The target is a DUF4160 domain-containing protein from Betaproteobacteria.

Target sequence: MAPTIVRDGQFRLFFFSREEKRIHVHVAHPDGEAKFWLMPEVTLAVNMGLSPLQLRQAQAVVDAHFTEIEDAWRRHFGS

Starting nanobody, numbered sequentially along the chain: EVQLQASGGGLVQAGGSLRLSCAASGRTSIVDSVAWFRQAPGKEREFVTAIRGTRGFTSYTDSVKGRFTISRDNAKNTVYLEMNSLKPEDTAVYYCATGFILQLEDIRRDGSYDYWGQGTQVTVSS

Computed backbone of the complex, before any changes:
């Protein structure tokens, strides 16, 4: 199981793969999972089973923790 | 449900300035992205500018870059469009709209916006 960066309500944010150089985050929920790009703006990359409402909530969680996710990305993948 | 009220239009000479306002009321907690569209007589409605999300990402159509500035005041639930160096081709009815945008390619599409205000007329004389 990939390590958790942030938990916020029912959402768990984590990094999954080092293959992708573009800054992103995965958001797990009991009903599914989504991947979001962070740059140039927080946008949906992949949706696996989240409803439209859950996607709005997931995007809001990513936005609220943007700086923390960005810092964790740098630590995880380094320079 | 959200209600949008666009205001601030008027008649102005070329080179002049106007500031449009888009005030949101009702369930304003669902307001995520706000866009301005315009429609000139005999033309299709076109995207002008939008501001998206809590971080305030902005997008502008090429013809208004450097002349128009979109901004917002979250305390007043109001989005502003400052229009400078106005040209006769800017003459149109200006509409504000709000919606939730998941992908950036959708920010310019009028179908991405669920709630629309009444238009405000902008007329730029030569």
């Amino acid at each position: 199981m990939a390590p958790t960066i942030v938990r916020d309500g029912q959402f768990r944010l984590f990094f999954f793969s080092r293959e992708e150089k573009r800054i992103h985050v995965h958001v797990a929920h009991p009903d599914g999972e989504a991947k979001f790009w962070l740059m140039p703006e927080v946008t949906l990359a992949v949706n696996m089973g989240l409803s439209p409402l859950q996607l709005r909530q997931a995007q809001a969680v990513v936005d609220a923790h943007f700086t923390e996710i960005e810092d964790a990305w740098r630590r995880h993948f380094g320079s | 449900e959200v209600q949008l009220q666009a205001s601030g239009g008027g008649l102005v000479q070329a080179g002049g300035s106007l500031r449009l306002s888009c005030a949101a009321s009702g369930r304003t907690s669902i307001v995520d992205s706000v866009a301005w569209f315009r429609q000139a007589p005999g033309k299709e409605r076109e995207f002008v500018t939008a501001i998206r999300g809590t971080r305030g990402f902005t997008s502008y159509t090429d013809s208004v870059k450097g002349r128009f500035t979109i901004s917002r005041d979250n305390a007043k639930n109001t989005v502003y469009l400052e229009m400078n160096s106005l040209k006769p081709e800017d003459t149109a009815v200006y509409y504000c709209a709000t919606g939730f945008i998941l992908q950036l390619e959708d920010i310019r599409r009028d179908g991405s916006y669920d709630y629309w205000g009444q238009g405000t007329q902008v007329t730029v004389s030569s």

Every structure and binding outcome here is a prediction, and none has been measured.

The first variant, R55V/F57K in the binder's CDR2, ranks lower than the starting design. It trades a positive charge for a small hydrophobic group at one position, and an aromatic ring for a positive charge at the other. Neither molecule can be placed reliably on the target, so contacts cannot explain the difference. The starting sequence remains the working design.

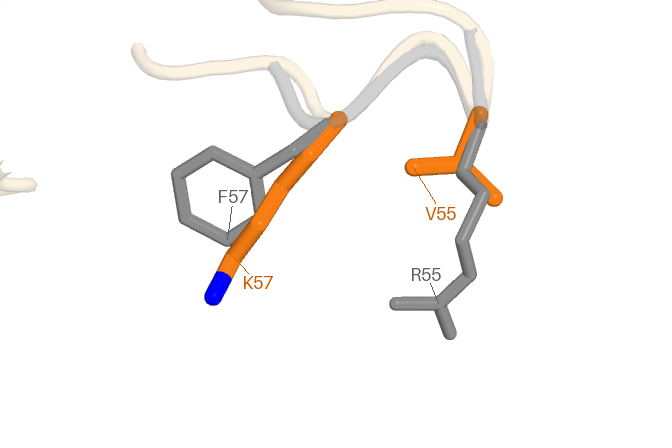
Close-up of R55V/F57K, with old side chains gray and new ones orange; target residues, blue in the close-ups, are too distant to be drawn here. In every panel, a dashed line is a polar contact in that particular model; the discussion ignores those that don't recur across predictions.

With R52H in CDR2 and F100D in CDR3, predicted affinity falls. Histidine is shorter than arginine and usually uncharged, while aspartate puts a negative charge in place of a hydrophobic ring. The binding geometry is still uncertain, and the two effects cannot be separated. Neither replacement is kept.

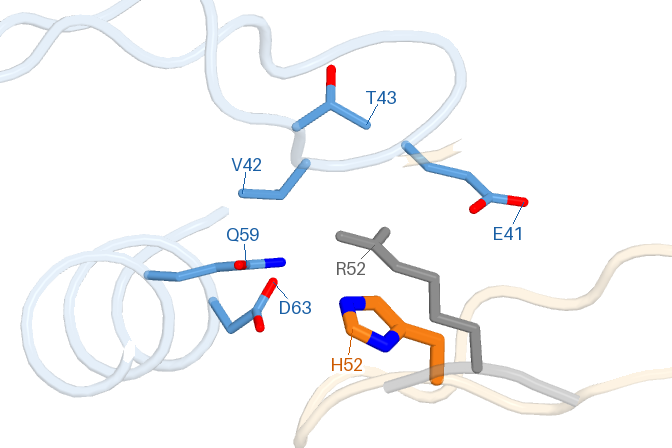
R52H shown with target residues E41, V42, T43, Q59 and D63.

R52Q/L102I, again spanning CDR2 and CDR3, is expected to hurt. Glutamine can form hydrogen bonds but lacks arginine's charge, and isoleucine moves leucine's branch closer to the backbone. With no dependable model of the complex, the cause stays open and the working design stands.

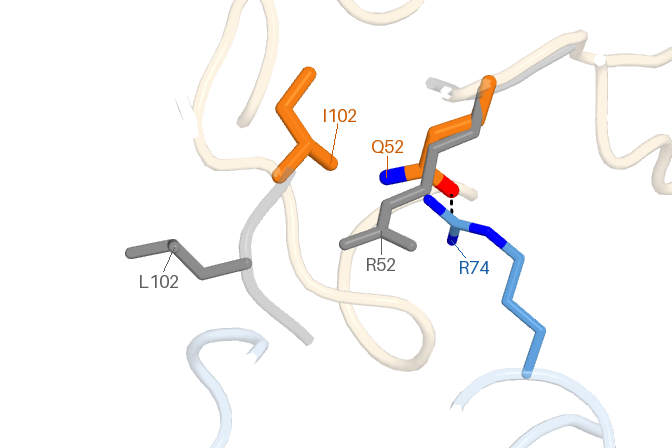
R52Q/L102I shown with target residue R74.

S29T in CDR1 is predicted to improve binding, and the variant becomes the working design. The nanobody now adopts a defined position on the target, although T29 makes no lasting contact itself. Threonine's extra methyl group restricts the backbone more than serine does, so it may act indirectly by shaping the loop.

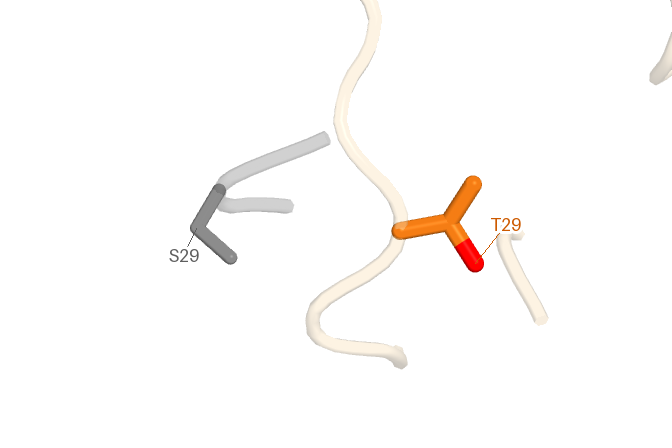
Close-up of S29T, with no target residue near enough to be drawn.

Next, I30S/I101V, in CDR1 and CDR3, is computed to be unfavorable. In the working design, the backbone of I30 hydrogen-bonds to target R56 and that of I101 to target Q59, both in a helical part of the target. The variant has no reliable placement and is dropped. Serine and valine have the same backbone groups as isoleucine, so the larger side chains may help position those groups.

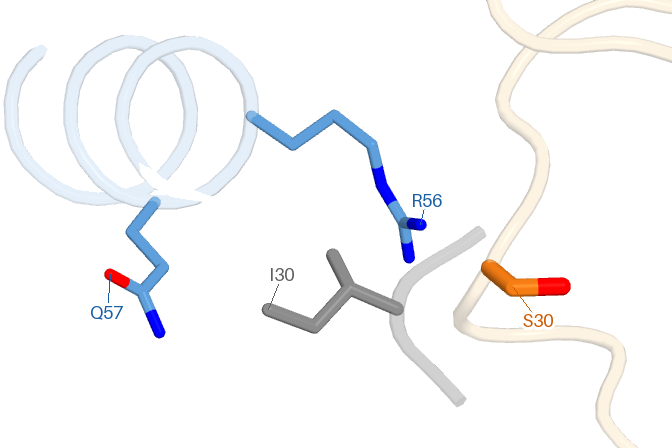
I30S shown with target residues R56 and Q57.

I30T/F100H, in the same two loops, leaves predicted affinity about the same. T30 only grazes target R56, to which I30 made a backbone hydrogen bond. H100 still rests against R56 but lacks the contact F100 had with target Q59, and the salt bridge from binder D114 to R56 disappears. The contacts do not explain why these losses are tolerated. The working design is unchanged.

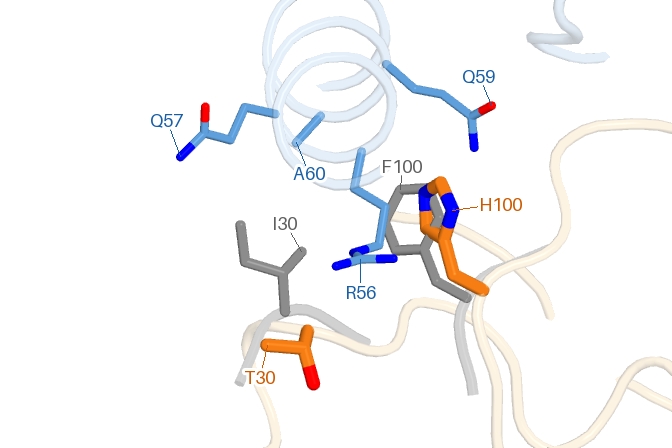
I30T/F100H shown with target residues R56, Q57, Q59 and A60.

The variant T54P/L102Y, in CDR2 and CDR3, ranks higher and becomes the working design. P54 stays against target D63 but gives up the hydrogen bonds T54 made to it. Y102 keeps leucine's backbone-to-backbone hydrogen bond with target L44, a strand residue, and its packing against target L55 and Q59, while also reaching R56. Salt bridges are lost from binder R52 and R55 to target E41, and from binder D114 to target R56. Broader packing by tyrosine or a stiffer CDR2 could outweigh those losses, but this variant cannot tell the two apart.

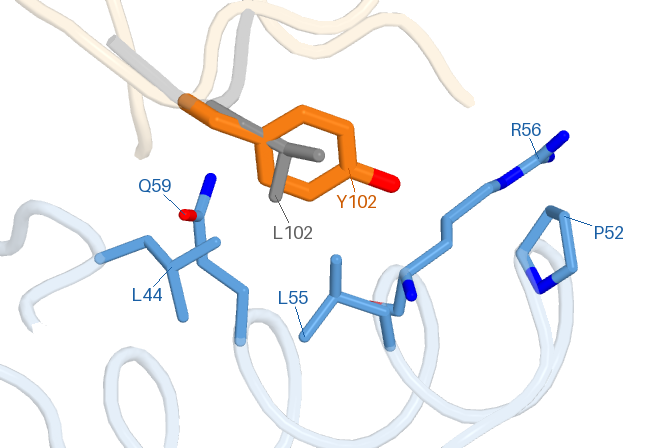
L102Y shown with target residues L44, P52, L55, R56 and Q59.

I30P in CDR1 is computed to be roughly neutral. I30 has no persistent target contact in the current working design, whereas P30 lies against target L53 and R56 and makes a backbone hydrogen bond to R56. These added contacts bring no evident benefit, and isoleucine stays.

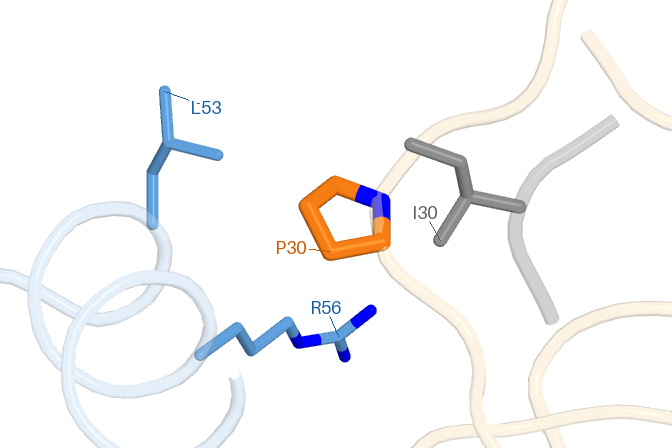
I30P shown with target residues L53 and R56.

With V31T in CDR1 and F100P in CDR3, predicted affinity rises sharply, and both replacements are carried forward. Neither valine nor threonine at 31 steadily touches the target. P100 keeps phenylalanine's contact with target R56 and loses the one with Q59, while binder D32 gains a salt bridge to R56. A compact, rigid proline may leave room for that charge pair or preshape CDR3, though the newly polar T31 next to D32 could also contribute.

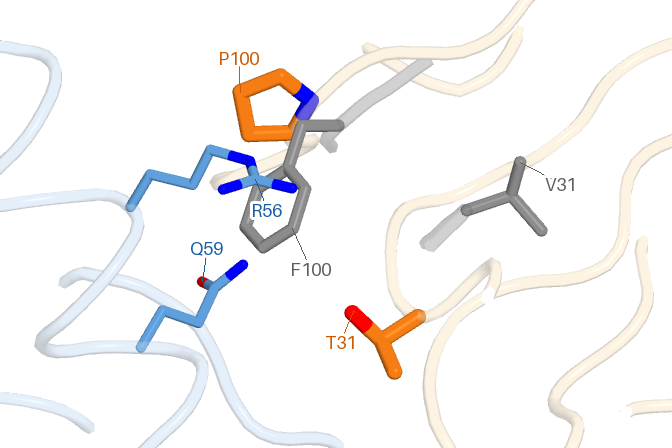
V31T/F100P shown with target residues R56 and Q59.

Y102L, which restores the original CDR3 leucine, is predicted to impair binding severely and is discarded. In the working design, Y102 pairs its backbone with target L44, nestles against L44, L55, R56 and Q59, and hydrogen-bonds to the backbone of R56. With leucine, the complex can no longer be modelled with confidence. This single replacement shows that tyrosine matters in the present design, probably because its ring spans the gap between strand and helix while its hydroxyl supplies a polar anchor.

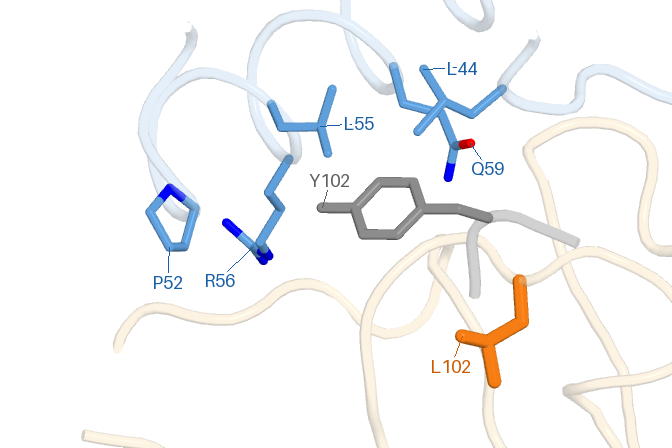
Y102L shown with target residues L44, P52, L55, R56 and Q59.

R52K/P100F, in CDR2 and CDR3, ranks lower than the working design. K52 preserves arginine's hydrogen bond to the backbone of target V42 and adds contact with E41 in the same target loop. F100 touches target R56, as proline does. However, binder D32 loses its salt bridge to R56, and binder L104 loses contact with E41. Either loss could matter, and the pair is not adopted.

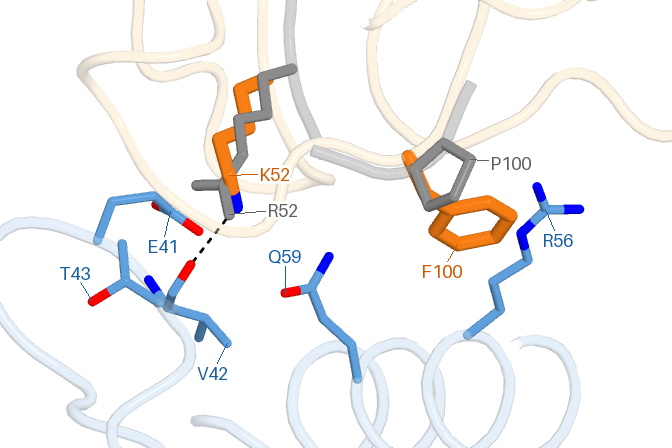
R52K/P100F shown with target residues E41, V42, T43, R56 and Q59.

Combining I30P in CDR1 with P100F in CDR3 is expected to hurt considerably. P30 gains a backbone hydrogen bond to target R56, F100 reaches target Q59 as well as R56, and binder D114 regains its salt bridge to R56. Against this, the D32 salt bridge is lost again, and Y102 loses both its hydrogen bond to the R56 backbone and its packing against Q59. The new contacts appear to be poor substitutes for those of D32 and Y102, and the working design stands.

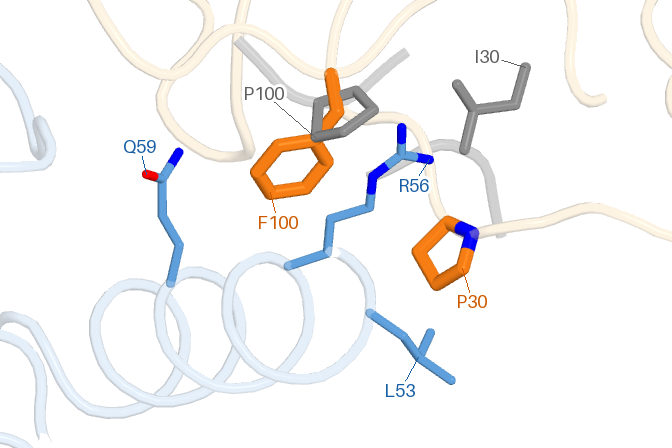
I30P/P100F shown with target residues L53, R56 and Q59.

D32I in CDR1 is computed to be unfavorable, so aspartate is retained. Isoleucine cannot form the salt bridge to target R56 and finds no stable contact in its place. The rest of the interface shifts: binder P54 gains contact with target V42 and F66, and binder R55 hydrogen-bonds to the backbone of target L38. Meanwhile, binder I101 loses its backbone bond to target Q59, and binder L104 leaves target T43. The charge pair may therefore help hold the whole nanobody in register.

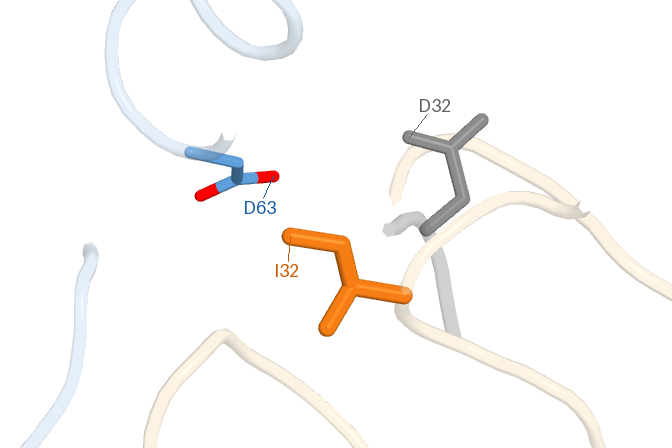
D32I shown with target residue D63.

I107L in CDR3 makes little difference to predicted affinity. Neither side chain engages the target consistently, and the two share the same size and hydrophobic character. The working design keeps I107.

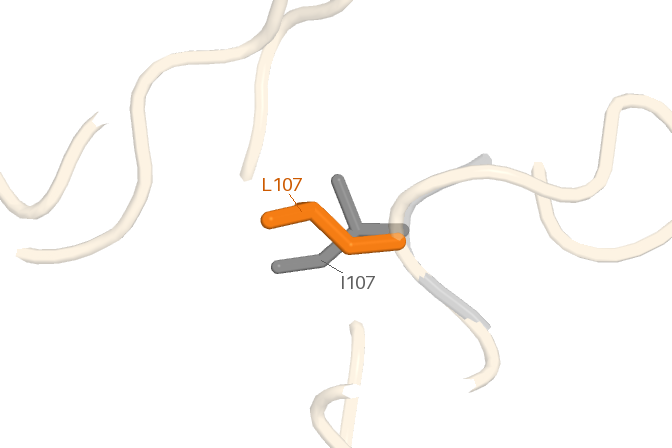
Close-up of I107L, with no target residue near enough to be drawn.

For L104F, also in CDR3, predicted affinity falls steeply. L104 sits against target E41 and T43, where a loop runs into the strand, but the phenylalanine variant has no trustworthy placement. Both residues are hydrophobic, which suggests a problem of shape: a larger, flat ring may not fit where leucine does. Leucine stays.

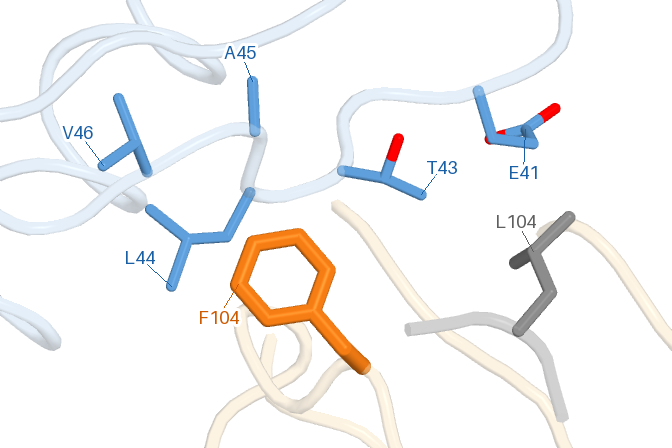
L104F shown with target residues E41, T43, L44, A45 and V46.

The CDR3 pair P100S/Y102A ranks far lower and is set aside. Serine loosens the backbone where proline meets target R56, and alanine removes the ring and hydroxyl with which Y102 engages the target's strand and helix. No dependable binding geometry remains. Losing tyrosine could be enough, judging by Y102L, but the contribution of P100S is unknown.

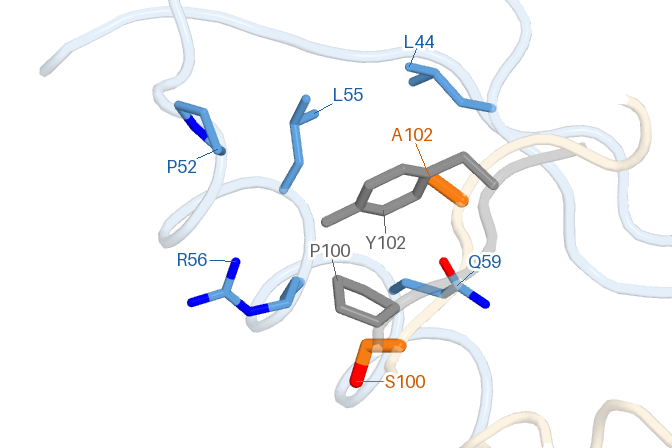
P100S/Y102A shown with target residues L44, P52, L55, R56 and Q59.

I30P alone, now in the CDR1 of the current working design, ranks about level with it and is not kept. This time neither isoleucine nor proline holds a contact with the target. The result suggests that the large drop with I30P/P100F comes from P100F or from the combination.

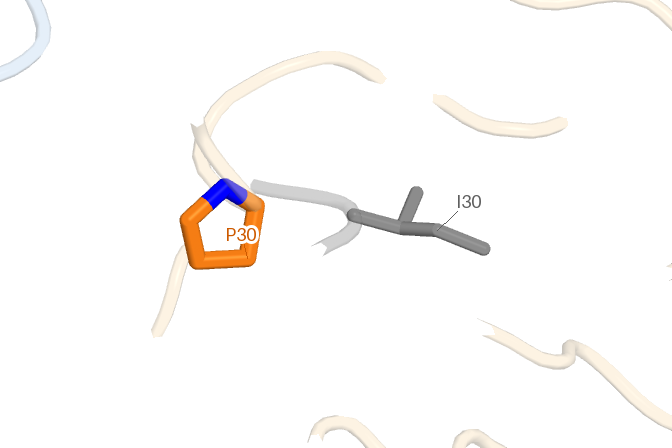
Close-up of I30P, with no target residue near enough to be drawn.

P100F/D110E, both in CDR3, is predicted to impair binding and is not adopted. Position 110 makes no sustained target contact with either acidic residue. F100 still lies against target R56, but the salt bridge from binder D32 to R56 is lost. That loss accompanies every variant that restores F100, supporting the inference that proline favors the charge pair, although P100F is never tested alone.

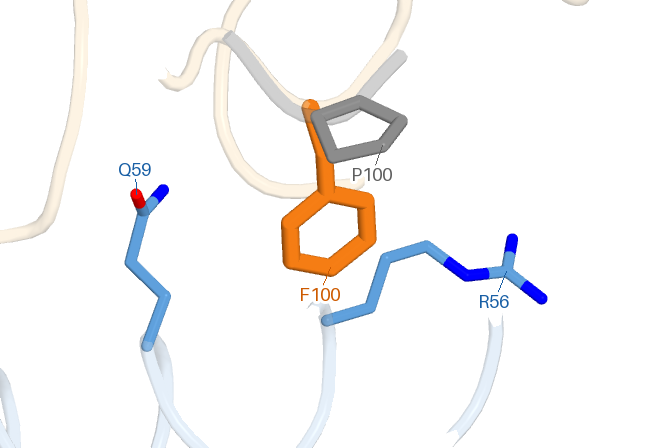
P100F shown with target residues R56 and Q59.

The best design overall carries S29T/V31T/T54P/F100P/L102Y. It ranks far higher than the starting nanobody and has a confidently predicted interface.

Final sequence: EVQLQASGGGLVQAGGSLRLSCAASGRTTITDSVAWFRQAPGKEREFVTAIRGPRGFTSYTDSVKGRFTISRDNAKNTVYLEMNSLKPEDTAVYYCATGPIYQLEDIRRDGSYDYWGQGTQVTVSS

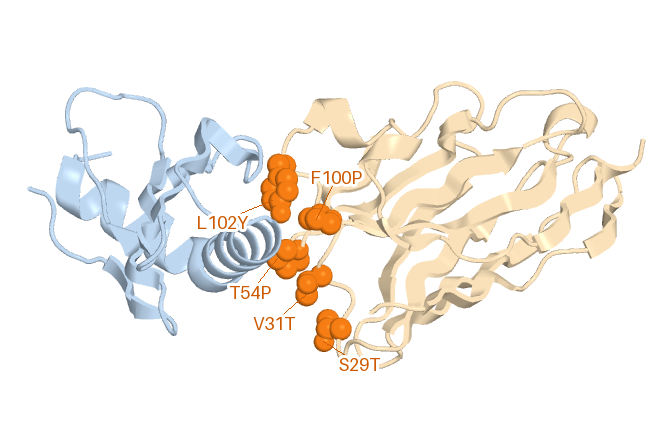
The final complex, with the target pale blue, the binder pale orange and side chains that differ from the start shown as orange spheres.

The predictions favor a binder whose CDR3 bridges the target's strand at T43 and L44 and its helical surface at L55, R56 and Q59. Binder position 102 is best served by tyrosine, which combines broad packing with hydrogen bonding. Beside it, I101 bonds through its backbone to target Q59, Q103 bonds to the backbone of target L44, and position 104 favors leucine against target E41 and T43. Target R56 is best met by an acidic residue at binder position 32, apparently helped by a compact proline at 100.

CDR2 completes the modelled interface. Binder R52 hydrogen-bonds to the backbone of target V42, P54 rests on target D63, R55 pairs with D63 and touches target F66, and F57 lies against target E41. These residues are only changed in combinations, so their individual requirements are less certain. In CDR1, threonine is favored over serine at 29 despite making no steady contact.

The predictions argue against shrinking Y102, enlarging L104 to phenylalanine, replacing D32 with a hydrophobic residue or returning phenylalanine to position 100. I30P and I107L are tolerated on their own but offer no computed gain, and extra contacts elsewhere are not expected to make up for disturbing D32 and Y102.